# Side-chain replacements in a minibinder against a phosphoribosyl transferase domain

The target was a phosphoribosyl transferase domain-containing protein from Pseudomonadota.

Target sequence: MTNLFIQQRFQMHSGGFSDFKIECDALSQSDLDTLAFLISRKFTFGGVYGIPRGGVALQKALEKYITPESKTFLLVDDVFTTGGSMFEARDKILDDITQQGFSKLQGVVLFARGETPDWIQPVLHLEPLFWQND

Starting binder: DPDRDRERERERRIFIRRVRNERQIAEELRGHPASPRILRALAAAMEADHNGIIARIGTEGVQETYREALRIIAALRRRAAQ

Folding the sequences together gives this model.
């Protein structure tokens, strides 16, 4: 069974290090159904968009929970690191979802290191570890 | 030091809020099929988060909350092993 959460030291693209890597490509349908259920208990939403590629499978699992009356739109992704793709996607879609009648954009990620902006909430919050202990 | 005390109290409030959210997650999962892998991931993430906070502030002022957090993690792990 493939571990979803790999704890080992990784060098990030920015040149720093991280203690974690999430194998989101290894999510089974049962994993996705569990995660989508948890999100549906926390948020009521009238639409959802998953950021390619990591958020697409989660978007599909969430679609059965769409409540058309809700003015909340979900933007979902698998991992929050710096938030770049979440902010970029928000900027691209905000006018369109506003024209569709949504009044709130709520970000959700499966995993986040440290703090996220107020509008993004993680399912799993990962406390940052010191990556330089020597 | 008043600045250190203010920061520790802020972190206590954060910790209490996080364990309240974790209790709600565990309660919602109790009545629903759940992936054992997700249960293990939740428990591990909760444990790592709590250990980081407790290392900074200790258990003073949050002893009951910390005991509840340990029970939640243990319950998730027991269920994942079934």
């Amino acid at each position: 069974m493939t571990n979803l959460f790999i704890q080992q030291r990784f060098q990030m693209h920015s040149g720093g290090f991280s203690d974690f890597k999430i194998e989101c490509d290894a999510l089974s349908q049962s994993d996705l159904d569990t995660l989508a259920f948890l999100i549906s208990r926390k948020f009521t939403f009238g639409g959802v968009y998953g950021i390619p590629r990591g958020g697409v499978a989660l978007q599909k699992a969430l679609e059965k929970y769409i409540t058309p009356e809700s003015k909340t739109f979900l933007l979902v992704d698998d991992v929050f690191t710096t938030g770049g793709s979440m902010f970029e996607a928000r900027d691209k879609i905000l006018d369109d979802i506003t024209q569709q009648g949504f009044s709130k954009l709520q970000g959700v990620v499966l995993f986040a290191r440290g703090e996220t902006p107020d509008w993004i909430q993680p399912v799993l919050h990962l406390e940052p570890l010191f990556w330089q202990n020597d | 030091d008043p600045d250190r005390d203010r920061e520790r109290e802020r972190e206590r409030r954060i910790f209490i809020r996080r364990v309240r959210n974790e209790r709600q997650i565990a309660e919602e999962l109790r009545g629903h099929p759940a992936s054992p892998r997700i249960l293990r991931a939740l428990a591990a993430a909760m444990e790592a988060d709590h250990n980081g906070i407790i290392a900074r502030i200790g258990t003073e002022g949050v002893q009951e909350t910390y005991r509840e957090a340990l029970r939640i993690i243990a319950a998730l792990r027991r269920r994942a092993a079934q």

All structures and binding outcomes described here were computed, and none was measured.

## 1. Positions 28, 32, 37 and 38

This variant combined E to W at position 28, H to I at 32, R to L at 37 and I to Q at 38. Binder E28 had formed a salt bridge with target R41, and loop residue H32 lay against target F37. In the binder's second helix, R37 paired with target D31, while I38 rested on target D31, T34 and L35.

Carrying these replacements, the binder was predicted to be greatly impaired relative to the parent sequence. It could not be placed reliably on the target. Lost charge pairs and nonpolar contact may have contributed, but no single replacement could be blamed.

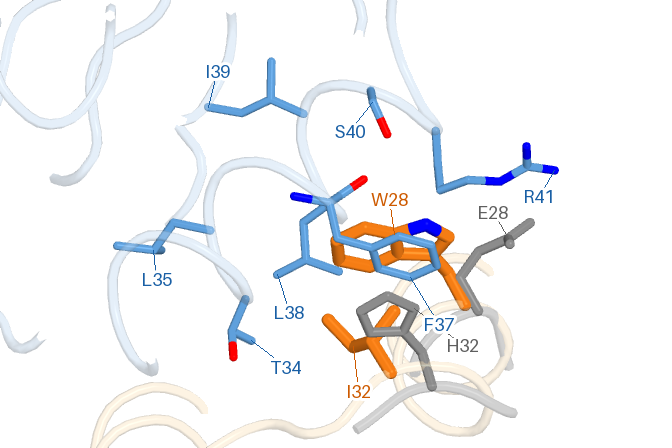
E to W at 28 and H to I at 32, overlaid on the parent's pose near target F37 and R41, with old side chains gray, new ones orange and target residues blue. Throughout, dashed lines are the polar contacts of just the one model drawn; a bond that most other predictions lack is treated as absent in the text.

## 2. Position 29

L to W at position 29 enlarged a first-helix residue that touched target F37 and L38. For predicted binding, this was detrimental. The tryptophan kept both neighbors and reached target T34, but the binder shifted and its E28 no longer lay against target R41. The indole was probably too bulky for the original fit.

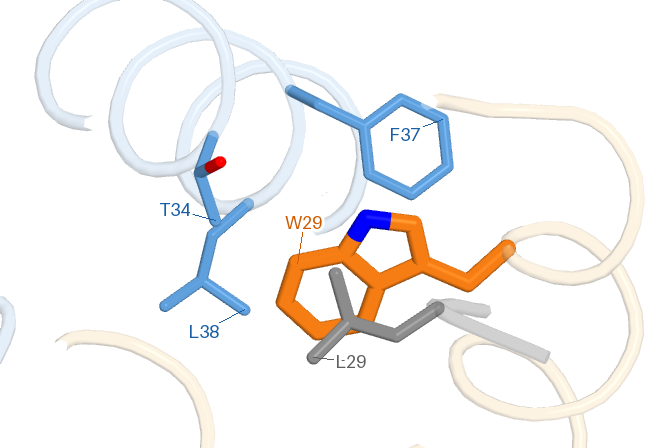
L to W at 29, with target T34, F37 and L38.

## 3. Position 34

A to F at position 34 altered a binder loop residue that only grazed target T34. The result was likely a far poorer binder than the parent sequence. No dependable binding arrangement emerged, suggesting that this loop could not accommodate a large ring so near the target helix.

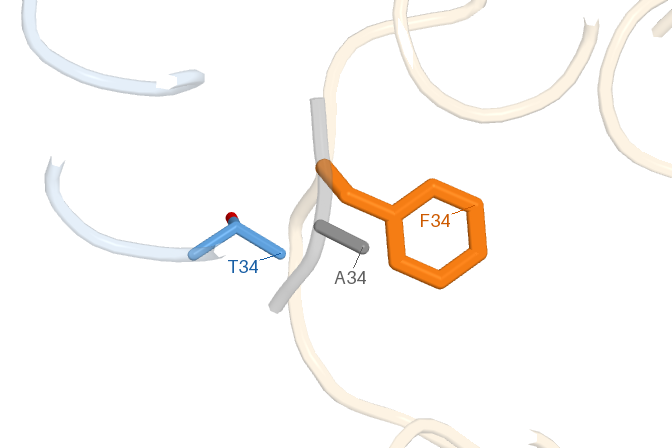
A to F at binder position 34, beside target T34.

## 4. Position 56

R to H at position 56 replaced a second-helix arginine paired with target E127. With histidine there, the binder was essentially unchanged in predicted binding, and the parent sequence was retained. Binder H56 made no lasting target contact, so the salt bridge appeared dispensable.

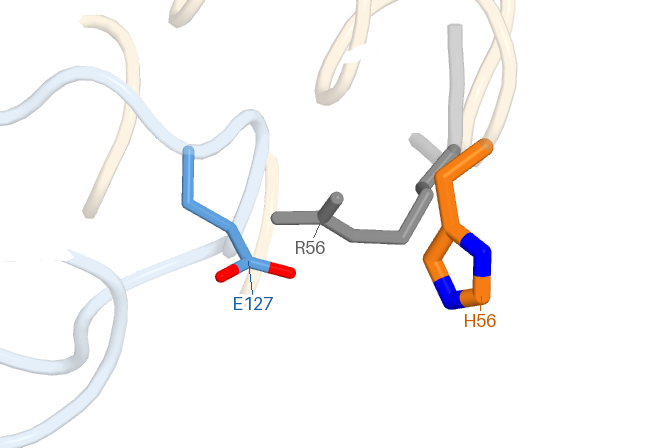
R to H at 56, with target E127.

## 5. Position 48

A to H at position 48 enlarged a second-helix residue that scarcely reached target E127. For modelled binding, the replacement was beneficial, and it entered the parent sequence.

The histidine lay against target F5, D19 and F20, and hydrogen-bonded to D19 and the E127 backbone. Further contacts appeared, including binder N21 with the backbone of target V123 and binder I25 with target L124. The imidazole probably filled space that alanine had left open, suiting a patch with both aromatic and polar groups.

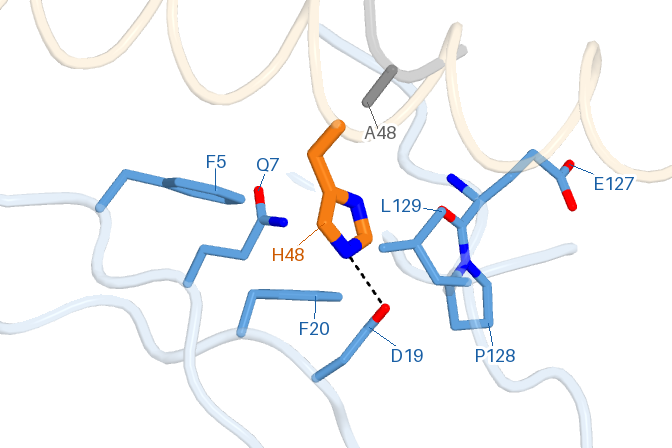
A to H at 48, among target F5, D19, F20 and E127.

## 6. Position 45

A to I at position 45 changed a second-helix residue seated against target F5 and F111. This gave what was likely a poorer binder than the parent sequence. Isoleucine kept only the F5 contact, and binder I25 parted from target L124. The branched side chain may have propped apart surfaces that alanine allowed to meet.

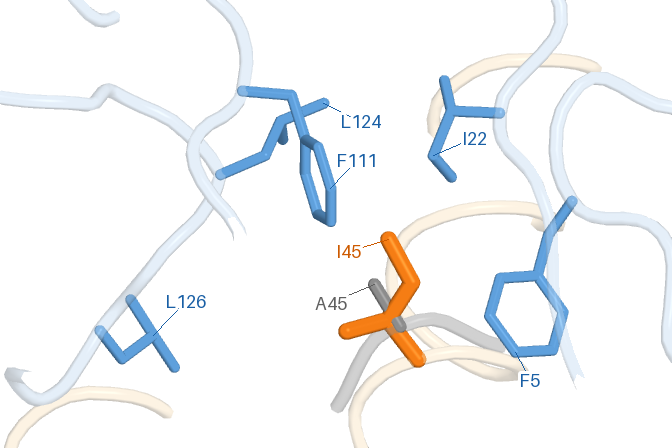
A to I at 45, with target F5, F111 and L124.

## 7. Position 49

D to S at position 49 removed a second-helix aspartate that touched target L126 and E127 and hydrogen-bonded to the E127 backbone, despite their like charges. Carrying serine, the binder was about unchanged in computed binding, and aspartate stayed. The serine only brushed target H125 through E127, so relief of repulsion may have offset the lost contacts.

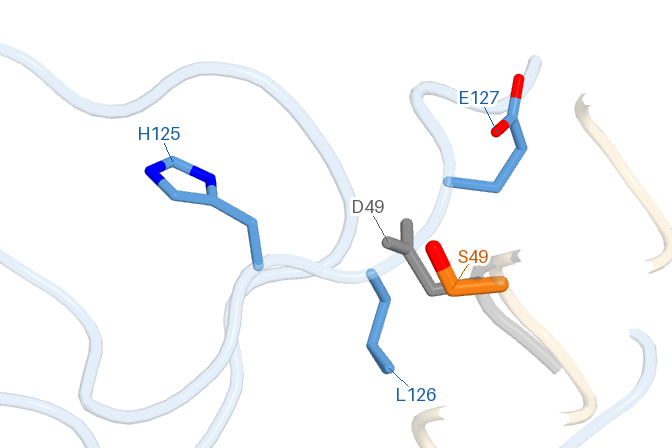
D to S at 49, along target H125, L126 and E127.

## 8. Position 41

A to I at position 41 enlarged a second-helix residue resting on target L4. The effect on predicted binding was beneficial, and the isoleucine was carried forward.

Its partner was still target L4, but contacts elsewhere rearranged. Binder H48 gained target L126 and binder D49 gained target H125, while binder L29 lost target F37 and binder S35 lost its hydrogen bond to target D31. Extra nonpolar bulk may have seated the helix better, although the contacts gave no clear explanation.

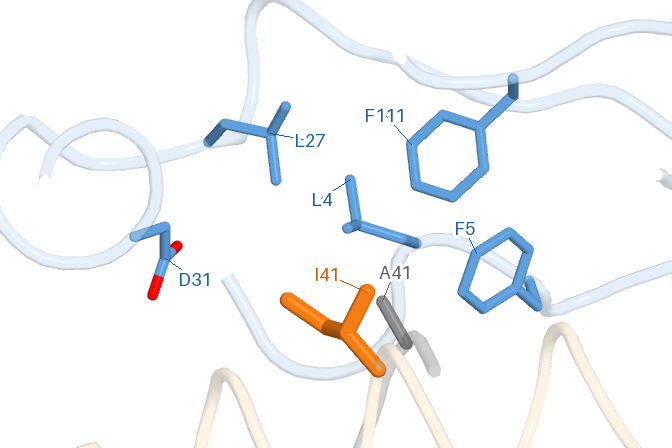
A to I at 41, near target L4, F5 and F111.

## 9. Position 34

A to S at position 34 added a hydroxyl to the binder loop residue skimming target T34. The variant was likely on par with the parent sequence and was not adopted. Serine made the same marginal contact. Taken with the phenylalanine result, this suggested that small size mattered more here than polarity.

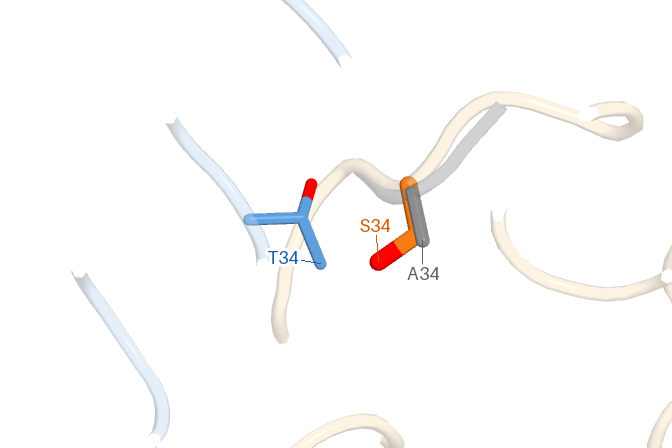
A to S at binder position 34, beside target T34.

## 10. Positions 25, 41, 48 and 49

Here I to F at position 25 accompanied I to D at 41, H to F at 48 and D to S at 49. Binder I25 had touched target L38, V123 and L124, and binder I41 target L4. Binder H48 and D49 lined the target loop from H125 to L129, with H48 also meeting target F20.

With this set, the binder was impaired in predicted binding relative to the parent sequence. Binder F25 exchanged target L124 for K42, and binder D41 put a charge against target L4. Binder F48 met target F5 and F20, while S49 hydrogen-bonded to the backbone of target H125. A carboxylate on a nonpolar surface was a plausible cost, but only the serine had been tried alone, with little effect.

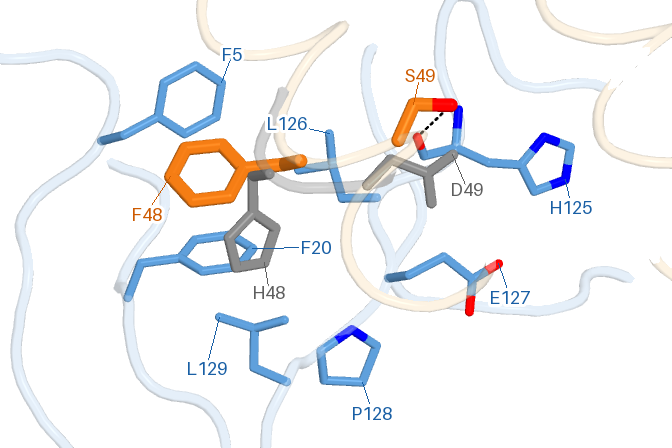
H to F at 48 and D to S at 49, with target F5, F20, H125 and E127.

## 11. Positions 14, 18, 32 and 56

This variant joined I to R at position 14, R to H at 18, H to V at 32 and R to H at 56. Binder I14 had grazed target E115, and binder R18 engaged target E115, H125 and E127. Binder H32 touched target T34 and F37, and binder R56 paired with target E127.

For predicted binding, the combination was neutral, and it was not kept. Binder H18 retained only target H125, V32 retained only target F37, and H56 had no steady partner. The new R14 bridged to both target glutamates, perhaps standing in for the arginines removed.

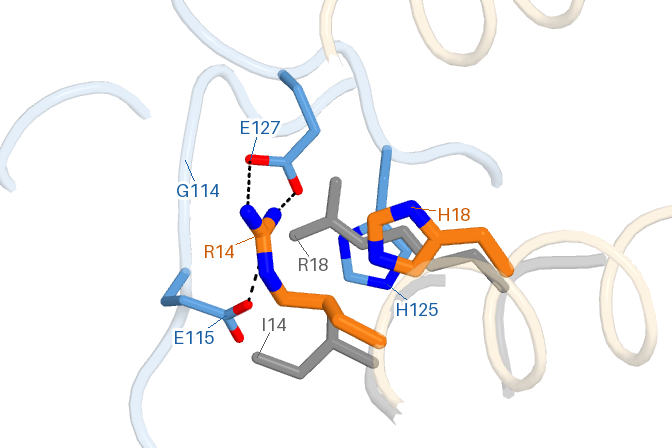
R to H at 18 and I to R at 14, with target E115, H125 and E127.

## 12. Positions 28, 32, 46 and 48

E to D at position 28 came with H to Y at 32, M to I at 46 and H to V at 48. Their target partners had been R41 for position 28, T34 and F37 for 32, L124 for 46, and F20, L126, E127 and L129 for 48.

The variant was likely level with the parent sequence, which stayed in place. The first three positions kept their neighbors, and valine still touched target F20 and L126. Both histidines' hydrogen bonds were gone, suggesting that nonpolar contact could suffice in this combination.

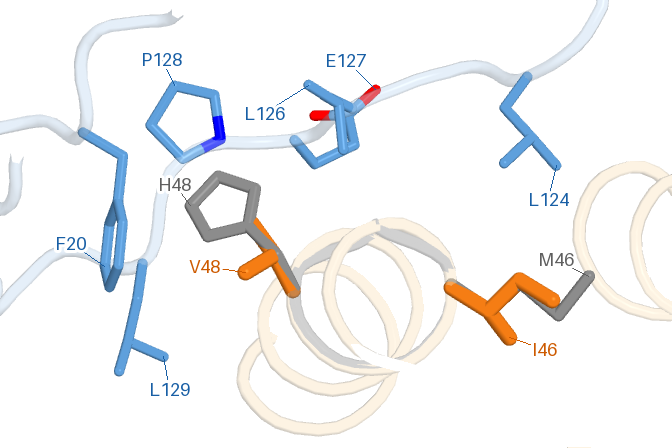
H to V at 48 and M to I at 46, with target F20, L124 and L126.

## 13. Positions 11, 28, 35 and 37

E to L at position 11 was combined with E to D at 28, S to Q at 35 and R to K at 37. In the binder, E11 had lacked a steady partner, E28 paired with target R41, and S35 skimmed target S30 and D31. Binder R37 held target D31 and the A26 backbone.

Carrying all four, the binder was improved in predicted binding and became the parent sequence. Positions 28, 35 and 37 kept their contacts, and binder L11 just reached target P128. Binder H48 moved its backbone hydrogen bond partner from target E127 to L126, binder D49 gained a main-chain hydrogen bond to that leucine, and binder I53 met target P128. A better fit along this loop might explain the gain, which could not be assigned to one replacement.

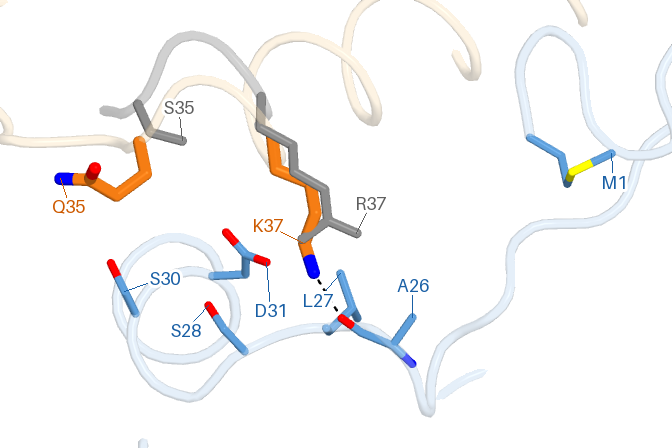
R to K at 37 and S to Q at 35, with target A26, S30 and D31.

## 14. Position 10

R to E at position 10 reversed a first-helix charge paired with target E115. For computed binding, this was neutral, and arginine was retained. The glutamate found no stable partner, but binder R18 took up a salt bridge with target E115, possibly compensating.

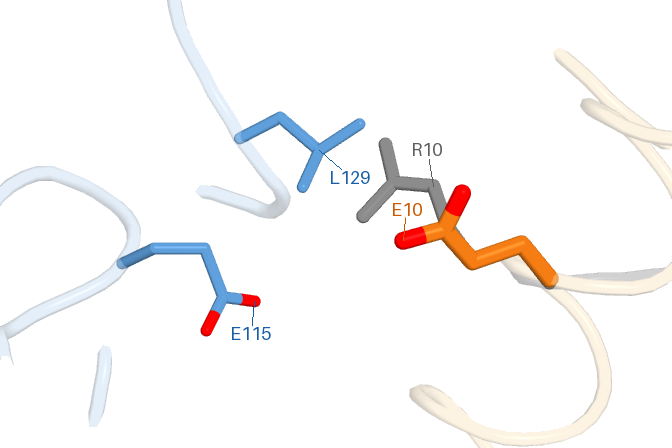
R to E at 10, with target E115 and L129.

## 15. Position 42

L to Q at position 42 changed a second-helix residue lying against target L124. The result was likely a much poorer binder than the parent sequence. Glutamine still touched L124, but binder N21 lost its hydrogen bonds to target K42 and V123, and binder R10 lost target E115. Burying an amide against leucine probably cost hydration without supplying a hydrogen-bond partner.

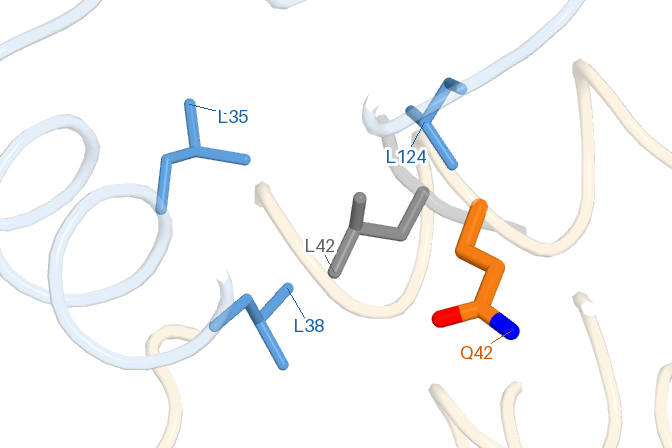
L to Q at 42, with target L35, L38 and L124.

## 16. Position 10

R to K at position 10 preserved the positive charge that paired with target E115. With lysine, the binder was essentially unchanged in expected binding, and the parent sequence stood. Lysine made no persistent contact, again suggesting that this salt bridge contributed little.

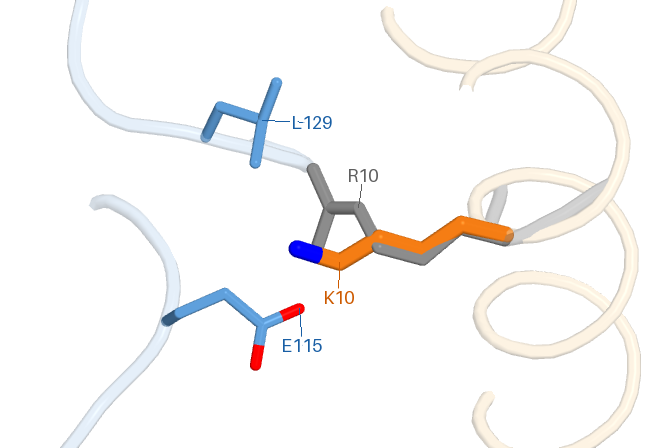
R to K at 10, with target E115 and L129.

## 17. Position 37

K to D at position 37 reversed the charge of a residue that paired with target D31 and hydrogen-bonded to the target A26 backbone. For predicted binding, the replacement was neutral, and lysine stayed. Aspartate lost both interactions and sat near the like charge of target D31. The contacts did not explain this tolerance.

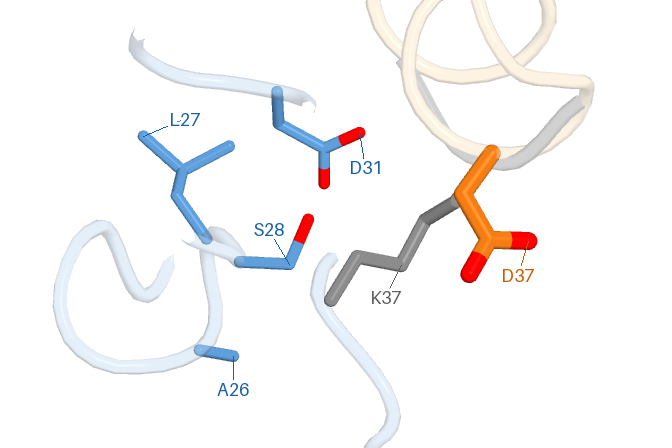
K to D at 37, with target A26 and D31.

## What the predictions favored

The best design was variant 13, predicted to bind far better than the start. It carried A to H at position 48, A to I at 41, E to L at 11, E to D at 28, S to Q at 35 and R to K at 37.

Final binder: DPDRDRERERLRRIFIRRVRNERQIAEDLRGHPAQPKILRILAAAMEHDHNGIIARIGTEGVQETYREALRIIAALRRRAAQ

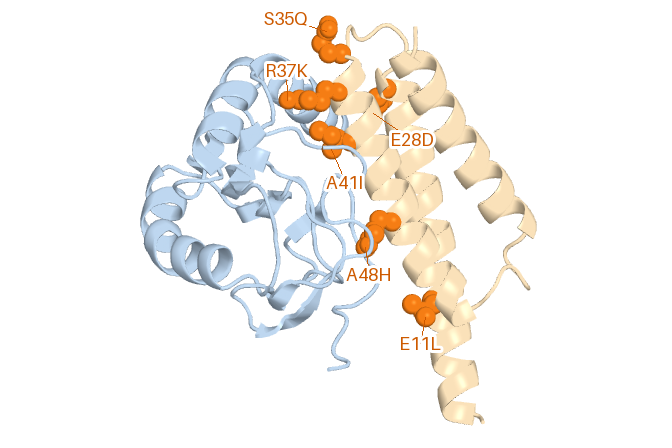
The final complex, with the target pale blue, the binder pale orange and side chains differing from the start as orange spheres.

The confidently modelled interface centered on nonpolar contacts. Binder I25, L29, I38, L42 and M46 covered target L35, L38 and L124, while binder I41 and A45 met target F111. The predictions favored leucine over glutamine at binder position 42 by a wide margin, and isoleucine over alanine at 41. At 48 they favored a side chain able to reach target F20 and the loop around L126: histidine helped by itself, and valine was tolerated in one combination.

Salt bridges from binder positions 10, 37 and 56 could each be given up at little predicted cost. Size was less forgiving, with alanine or serine preferred at 34, alanine at 45 and leucine at 29. Above all, the predictions favored avoiding extra bulk at those three binder positions and keeping polar replacements out of the hydrophobic center.